Nanobody designs against Enhancer of rudimentary homolog

The target, Enhancer of rudimentary homolog: MSHTILLVQPTKRPEGRTYADYESVNECMEGVCKMYEEHLKRMNPNSPSITYDISQLFDFVDDLADLSCLVYRADTQTYQPYNKDWIKEKIYVLLRRQAQQAGK

The starting nanobody, numbered sequentially along its chain: QVQLVESGGGSVQAGGSLRLSCAASGYIDSINAIAWFRQAPGKGDERVAVIELSDGSTNYADSVKGRFTISQDNAKNTVYLQMNSLKPEDTALYYCASYVKVRYVLLPDNWGQGTQVTVSS

The predicted pose of the binder on its target:
Amino acid sequence: MSHTILLVQPTKRPEGRTYADYESVNECMEGVCKMYEEHLKRMNPNSPSITYDISQLFDFVDDLADLSCLVYRADTQTYQPYNKDWIKEKIYVLLRRQAQQAGK
Amino acid sequence: QVQLVESGGGSVQAGGSLRLSCAASGYIDSINAIAWFRQAPGKGDERVAVIELSDGSTNYADSVKGRFTISQDNAKNTVYLQMNSLKPEDTALYYCASYVKVRYVLLPDNWGQGTQVTVSS
């Protein structure tokens, strides 16, 4: 498990910059999904459920002014930075793995 | 696990119509949605339509709204794409993809090999 810090800038306004931390990369990737899901709930407050295509999530990520994460590396005792493209790839890998477990 | 086979492609003049079929076989109980994609020469893939199999909900790309209709026949495990008012710009390899749902997310799972559609002016 690698401590992971998510850095978010939703718009060009620096006042909106935030961060969150997670116990693992996978929890961080789920956190990014949850951020989009909360966005969808705000856009559709009367809907009892949400369903979205992964491409919609990736478009949302691309529209953020910035998104990156810092992943702790125990071997160097440093944090490695990763960008939007890496985050999108890790989200896809996580969801594919979860889909395989459910399709048993 | 799931196999998708497209059919119904061919050549047609502008203004014409075609109906594509996407037949699903194998472990089809795992499929939550089917979509049609197209790839024109020198262009990236475009998802033109999607249908959620549980409730029949549909969604369309702006480029095809009002002209294309996606529908399902659960008895035949087949999804159709009715393409009307075809334009030369609709010329592409059309292929279907199955989706699985993880929490709230639809992920493409399996892909067909495609059927060619050619629209001449």

Nothing here was measured: every structure and every effect on binding was predicted by a model.

Design 1. We began with N32D in CDR1, which likely bound more tightly than the starting nanobody. N32 had no steady partner, whereas the aspartate formed a salt bridge with the target's C-terminal K104. The binder's S30, V100 and K101 also engaged that lysine, although its P108 lost a backbone hydrogen bond to target R96. The negative charge seemed to secure the target's tail. This became the template, the best design so far and the basis for further replacements.

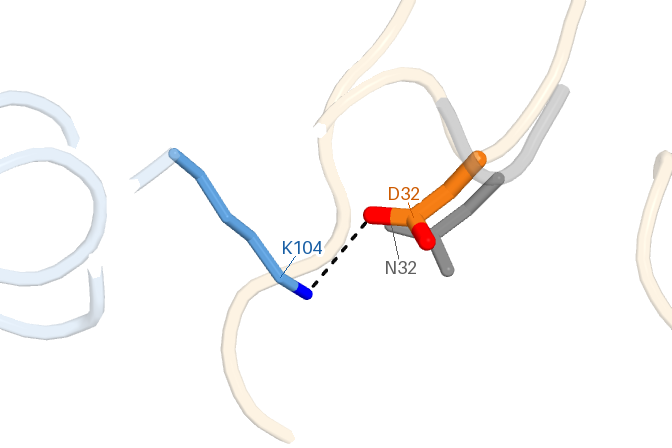
N32D near target K104, with the old side chain gray, the new one orange and target residues blue. The close-ups each come from a single predicted structure, whose polar contacts are dashed; the text goes by what most predictions agree on, which may be fewer bonds.

Design 2. V105S, in CDR3, brought a large predicted loss in affinity. The valine had packed against target Y52, I54 and L95, and with serine the model could not place the binder reliably. A small polar group was presumably a poor match for that hydrophobic patch.

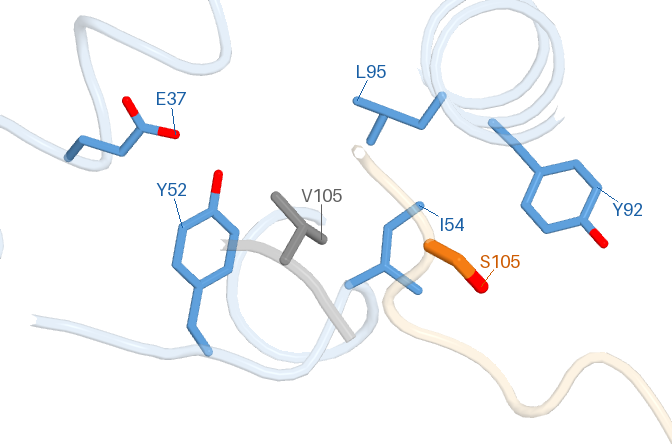
V105S laid onto the template's pose, with target E37, Y52, I54, Y92 and L95.

Design 3. The modelled binding of L106I/P108G, both in CDR3, fell far below the template's. L106 had rested on target T51 and made backbone hydrogen bonds with Y52 and I54, while P108 only grazed target I54 and Y92. No dependable complex emerged, and we could not divide the blame between the replacements.

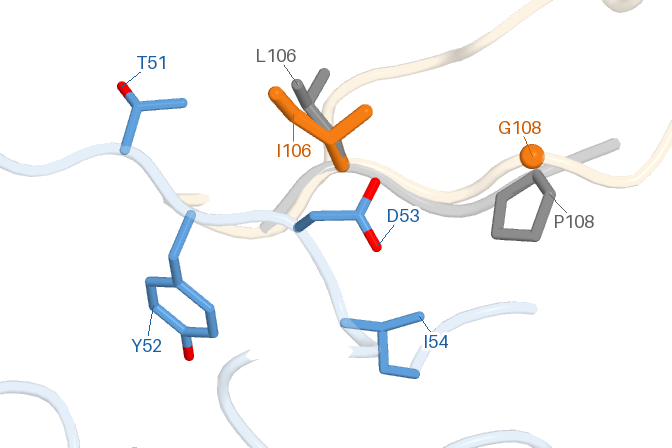
L106I/P108G with target T51, Y52, D53 and I54.

Design 4. With Y104V, in CDR3, binding was likely much looser. The tyrosine had lain against target E37, I50 and Y52, its backbone hydrogen-bonded to that of Y52. The valine variant had no convincing placement. Perhaps a side chain branched so near the backbone was awkward here.

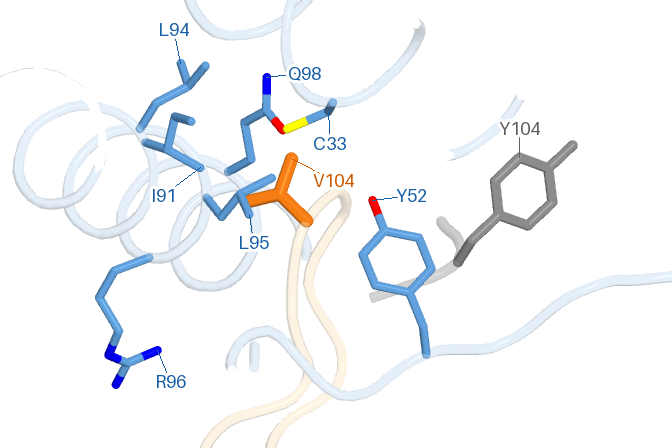
Y104V laid onto the template's pose, with target C33, Y52, I91, L94, L95, R96 and Q98.

Design 5. For V102G, also in CDR3, the model predicted a steep drop in affinity. The valine had packed on target A99, in a helix, and without it the binding mode became uncertain. Glycine removed a nonpolar contact and probably made the loop floppier too.

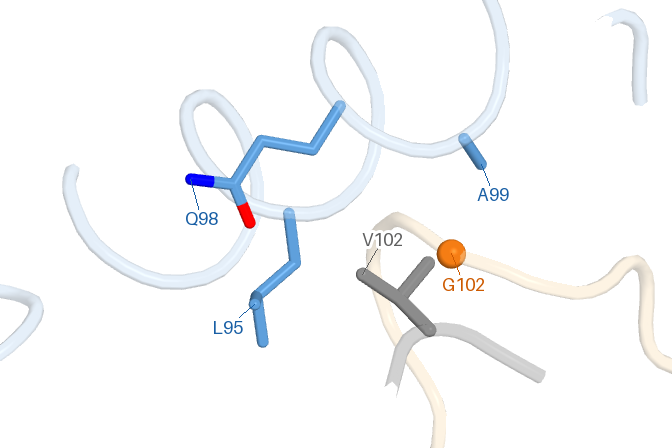
V102G laid onto the template's pose, with target L95, Q98 and A99.

Design 6. K101L, in CDR3, outperformed the template in predicted binding. Leucine gave up the lysine's hydrogen bond and packing with target T51 and kept the backbone hydrogen bond to target K104. Those contacts did not explain the gain, though removing a positive charge near the target's lysine may have helped. The template now carried N32D/K101L.

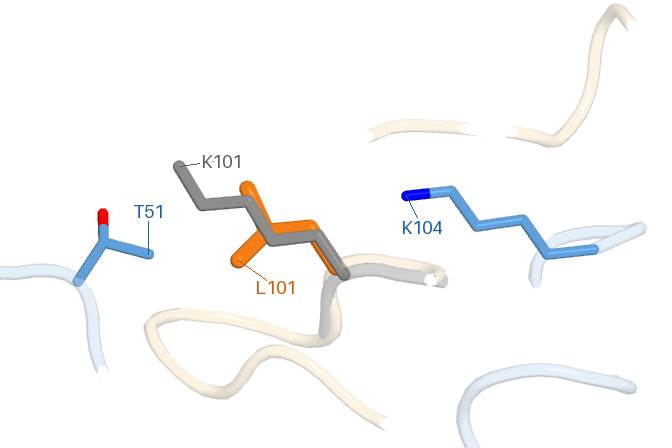
K101L with target T51 and K104.

Design 7. D32R/V100I, spanning CDR1 and CDR3, likely bound far more loosely than the template. The salt bridge to target K104 vanished, and arginine found no lasting partner. The binder shifted: I100 met target D53 instead of K104, its S30 left K104, and its Y99 lost a hydrogen bond and packing with D53. Charge reversal was a plausible cause, but neither replacement was tried alone.

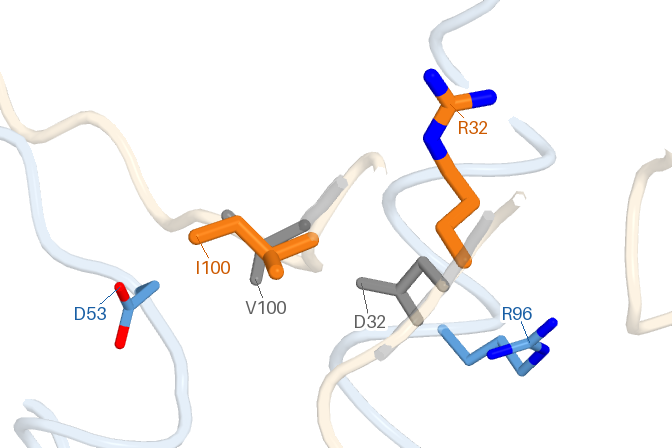
D32R/V100I, with the old binder laid onto the new pose, beside target D53 and R96.

Design 8. Y104G produced a loss in computed affinity. Glycine preserved the backbone bond to target Y52 but gave up the ring's packing on E37, I50 and Y52. The binder's Y99 also left target D53, and its V102 left target L95. The lost packing probably mattered, yet glycine cost less than valine had, so size alone was not the explanation.

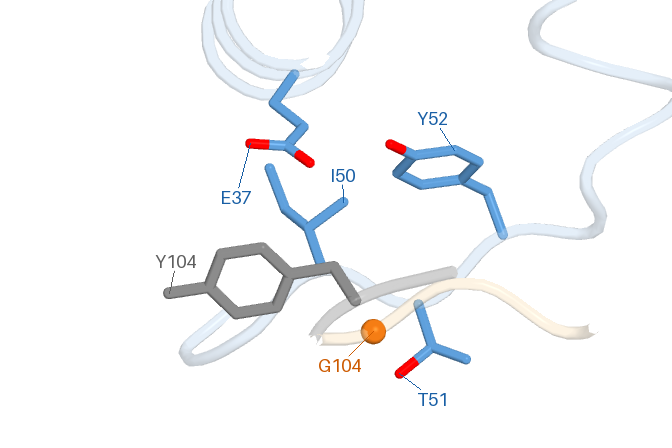
Y104G with target E37, I50, T51 and Y52.

Design 9. The predicted binding of Y104K roughly paralleled the template's. Lysine kept the backbone bond and still packed on target E37 and Y52, though it lost I50 and came near the like charge of target K41. Apparently a long, unbranched chain could stand in for the ring. The template kept its tyrosine.

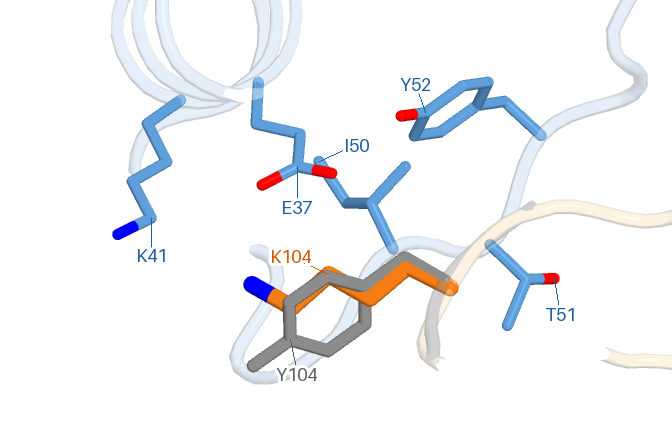
Y104K with target E37, K41, I50, T51 and Y52.

Design 10. V105Y was likely a much looser binder. Where valine had nestled among target Y52, I54 and L95, tyrosine yielded no trustworthy complex. Taken with serine, this suggested a site that needed a side chain both nonpolar and compact.

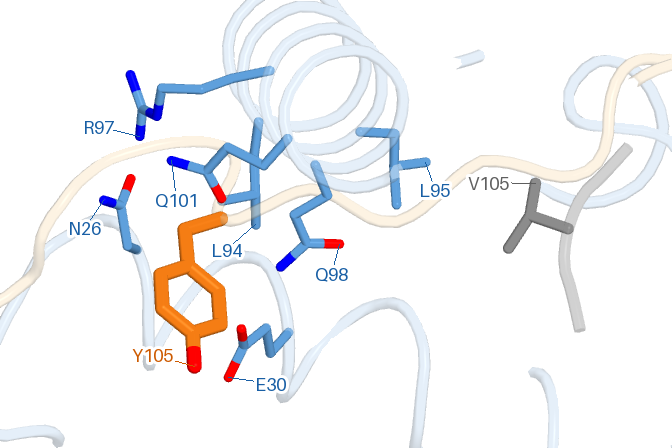
V105Y laid onto the template's pose, with target N26, E30, L94, L95, R97, Q98 and Q101.

Design 11. V102T came with a large loss in predicted affinity. In this template the valine touched target L95, Q98 and A99. Threonine kept L95 and A99 but not Q98, and the binder's Y99 stopped packing on target D53. Since these side chains are similar in shape, the likely trouble was a hydroxyl where a methyl had lain against the helix.

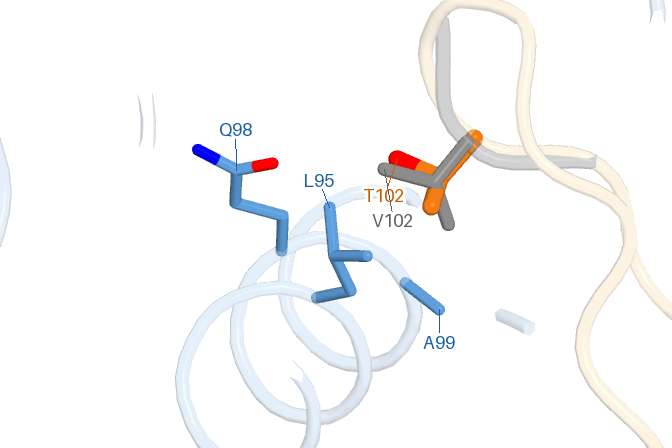
V102T with target L95, Q98 and A99.

Design 12. P108I underperformed the template in modelled binding. Proline had only brushed target I54 and R96, and isoleucine brushed R96 alone. So small a contact change explained little; proline may have served mainly to shape the loop.

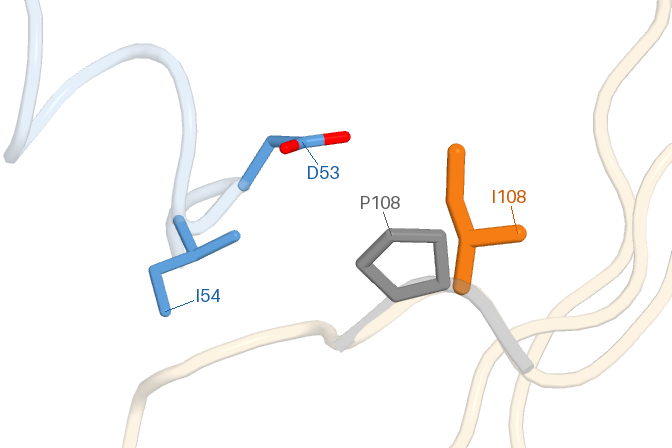
P108I with target D53 and I54.

Design 13. D32E/V105P likely bound much less tightly than the template. D32 had supplied the salt bridge to target K104, and V105 the packing on target Y52, I54 and L95, but the variant could not be positioned with any certainty. Glutamate retained the charge, while proline could have distorted the stretch that paired with the target's backbone. That made proline the likelier culprit, though we could not isolate it.

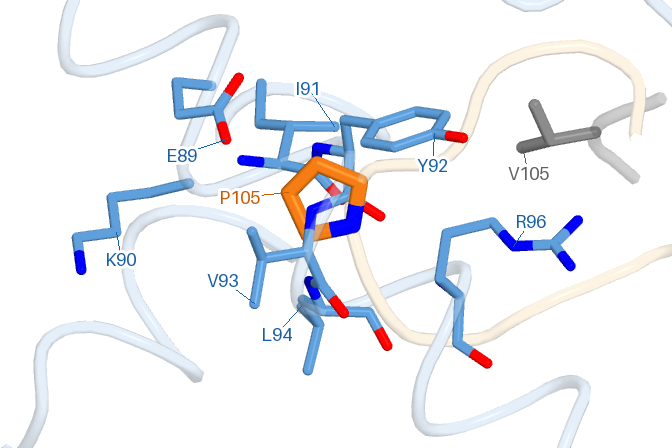
V105P laid onto the template's pose, with target E89, K90, I91, Y92, V93, L94 and R96.

Design 14. R103L, in CDR3, left predicted affinity about unchanged. Arginine's salt bridge with target E37 disappeared, and leucine made no steady contact in its place. The bridge seemed to contribute little, as is common for charge pairs exposed to water. We kept the template.

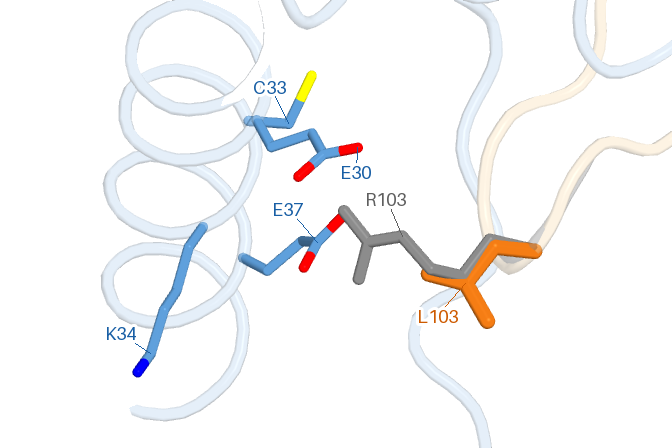
R103L with target E30, C33, K34 and E37.

Design 15. E52S/R103N roughly matched the template in computed binding. In CDR2, the binder's E52 had only skimmed target T51, and serine made no lasting contact. N103 traded the bridge to target E37 for a faint touch on Q98. Both positions appeared tolerant, and neither replacement was carried forward.

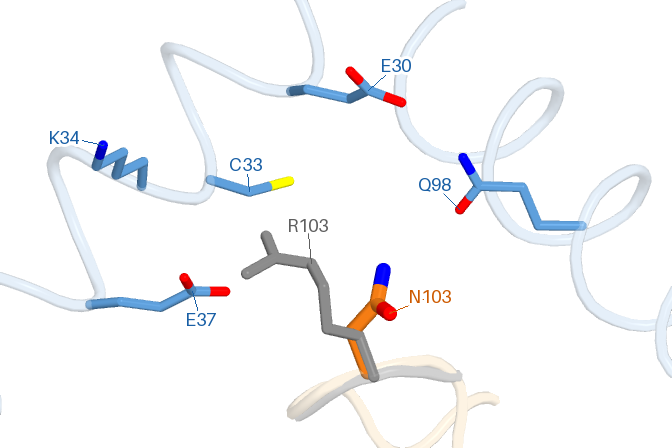
R103N with target E30, C33, K34, E37 and Q98.

Design 16. With L101V, binding was likely far looser. The backbone bond to target K104 survived, and the only contact lost was the packing of the binder's Y99 on target D53, too little to explain such a drop. Lysine and leucine had both done better, so valine may have been too short, or branched too near the backbone.

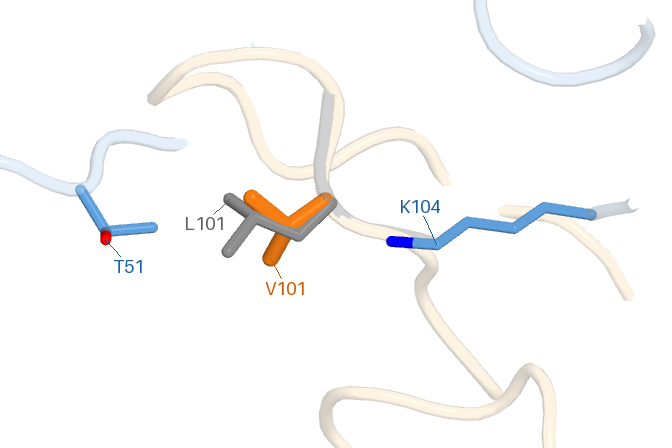
L101V with target T51 and K104.

Design 17. L106I, now alone, gave a predicted loss in affinity. Isoleucine kept the packing on target T51 and the backbone bonds to Y52 and I54. The binder's L107 and P108 gained contacts with target Y92, but its Y99 left target D53 and its V102 left target L95. The altered branching may have nudged the loop into a poorer overall fit.

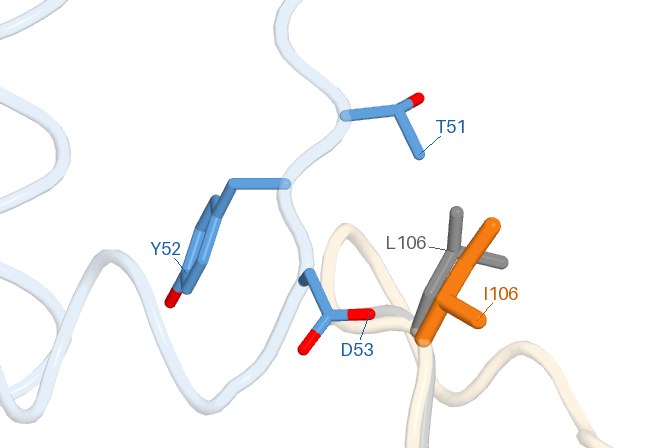
L106I with target T51, Y52 and D53.

Design 18. Y104G/L106W outperformed the template in predicted binding. G104 again kept only its backbone bond to target Y52. W106 preserved the backbone bonds to target Y52 and I54, and packed on Y52 and D53 instead of T51. Contacts elsewhere changed just as with L106I, so they hardly explained the gain. Because Y104G alone had done worse, the evidence pointed to tryptophan's broad ring, though we never saw whether it needed the glycine. Both replacements were kept.

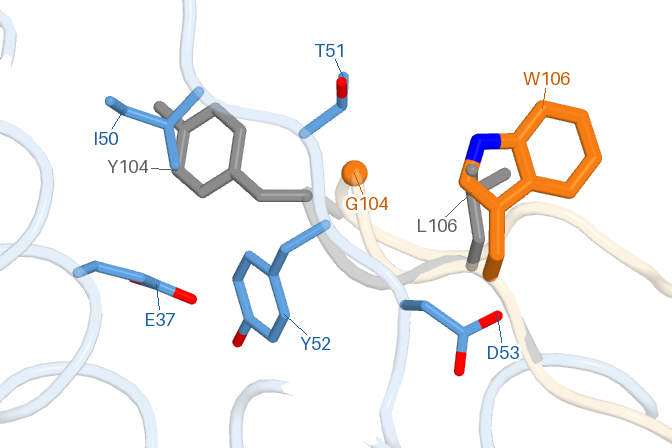
Y104G/L106W with target E37, I50, T51, Y52 and D53.

The best design overall carried N32D/K101L/Y104G/L106W. It had a confidently modelled interface and was predicted to bind far better than the starting nanobody.

Its sequence: QVQLVESGGGSVQAGGSLRLSCAASGYIDSIDAIAWFRQAPGKGDERVAVIELSDGSTNYADSVKGRFTISQDNAKNTVYLQMNSLKPEDTALYYCASYVLVRGVWLPDNWGQGTQVTVSS

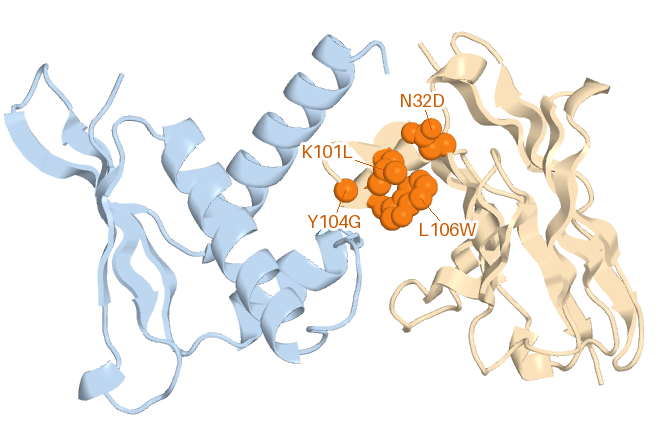
The final complex, with the target pale blue, the binder pale orange and side chains that differ from the start as orange spheres.

So what did this target want? The predictions favored a CDR3 whose backbone, at positions 104 and 106, paired with target Y52 and I54. Around that pairing they favored valine at 105 for the Y52, I54 and L95 patch, valine at 102 against Q98 and A99, leucine at 101 and proline at 108. Tryptophan at 106 with glycine at 104 did best; beside leucine at 106, position 104 preferred a long side chain. Aspartate at 32 was favored for its salt bridge to target K104, while position 103 was forgiving. The binder's L107 packed on target I54, Y92, L95 and R96, and its R47 and D109 bridged to target D53 and R96, respectively, but these were never varied.

The predictions argued against serine or tyrosine at 105, glycine or threonine at 102, and introducing side chains branched next to the backbone at 101, 104, 106 or 108. Arginine at 32, proline at 105 and glycine at 108 also looked risky, though each appeared only alongside another replacement.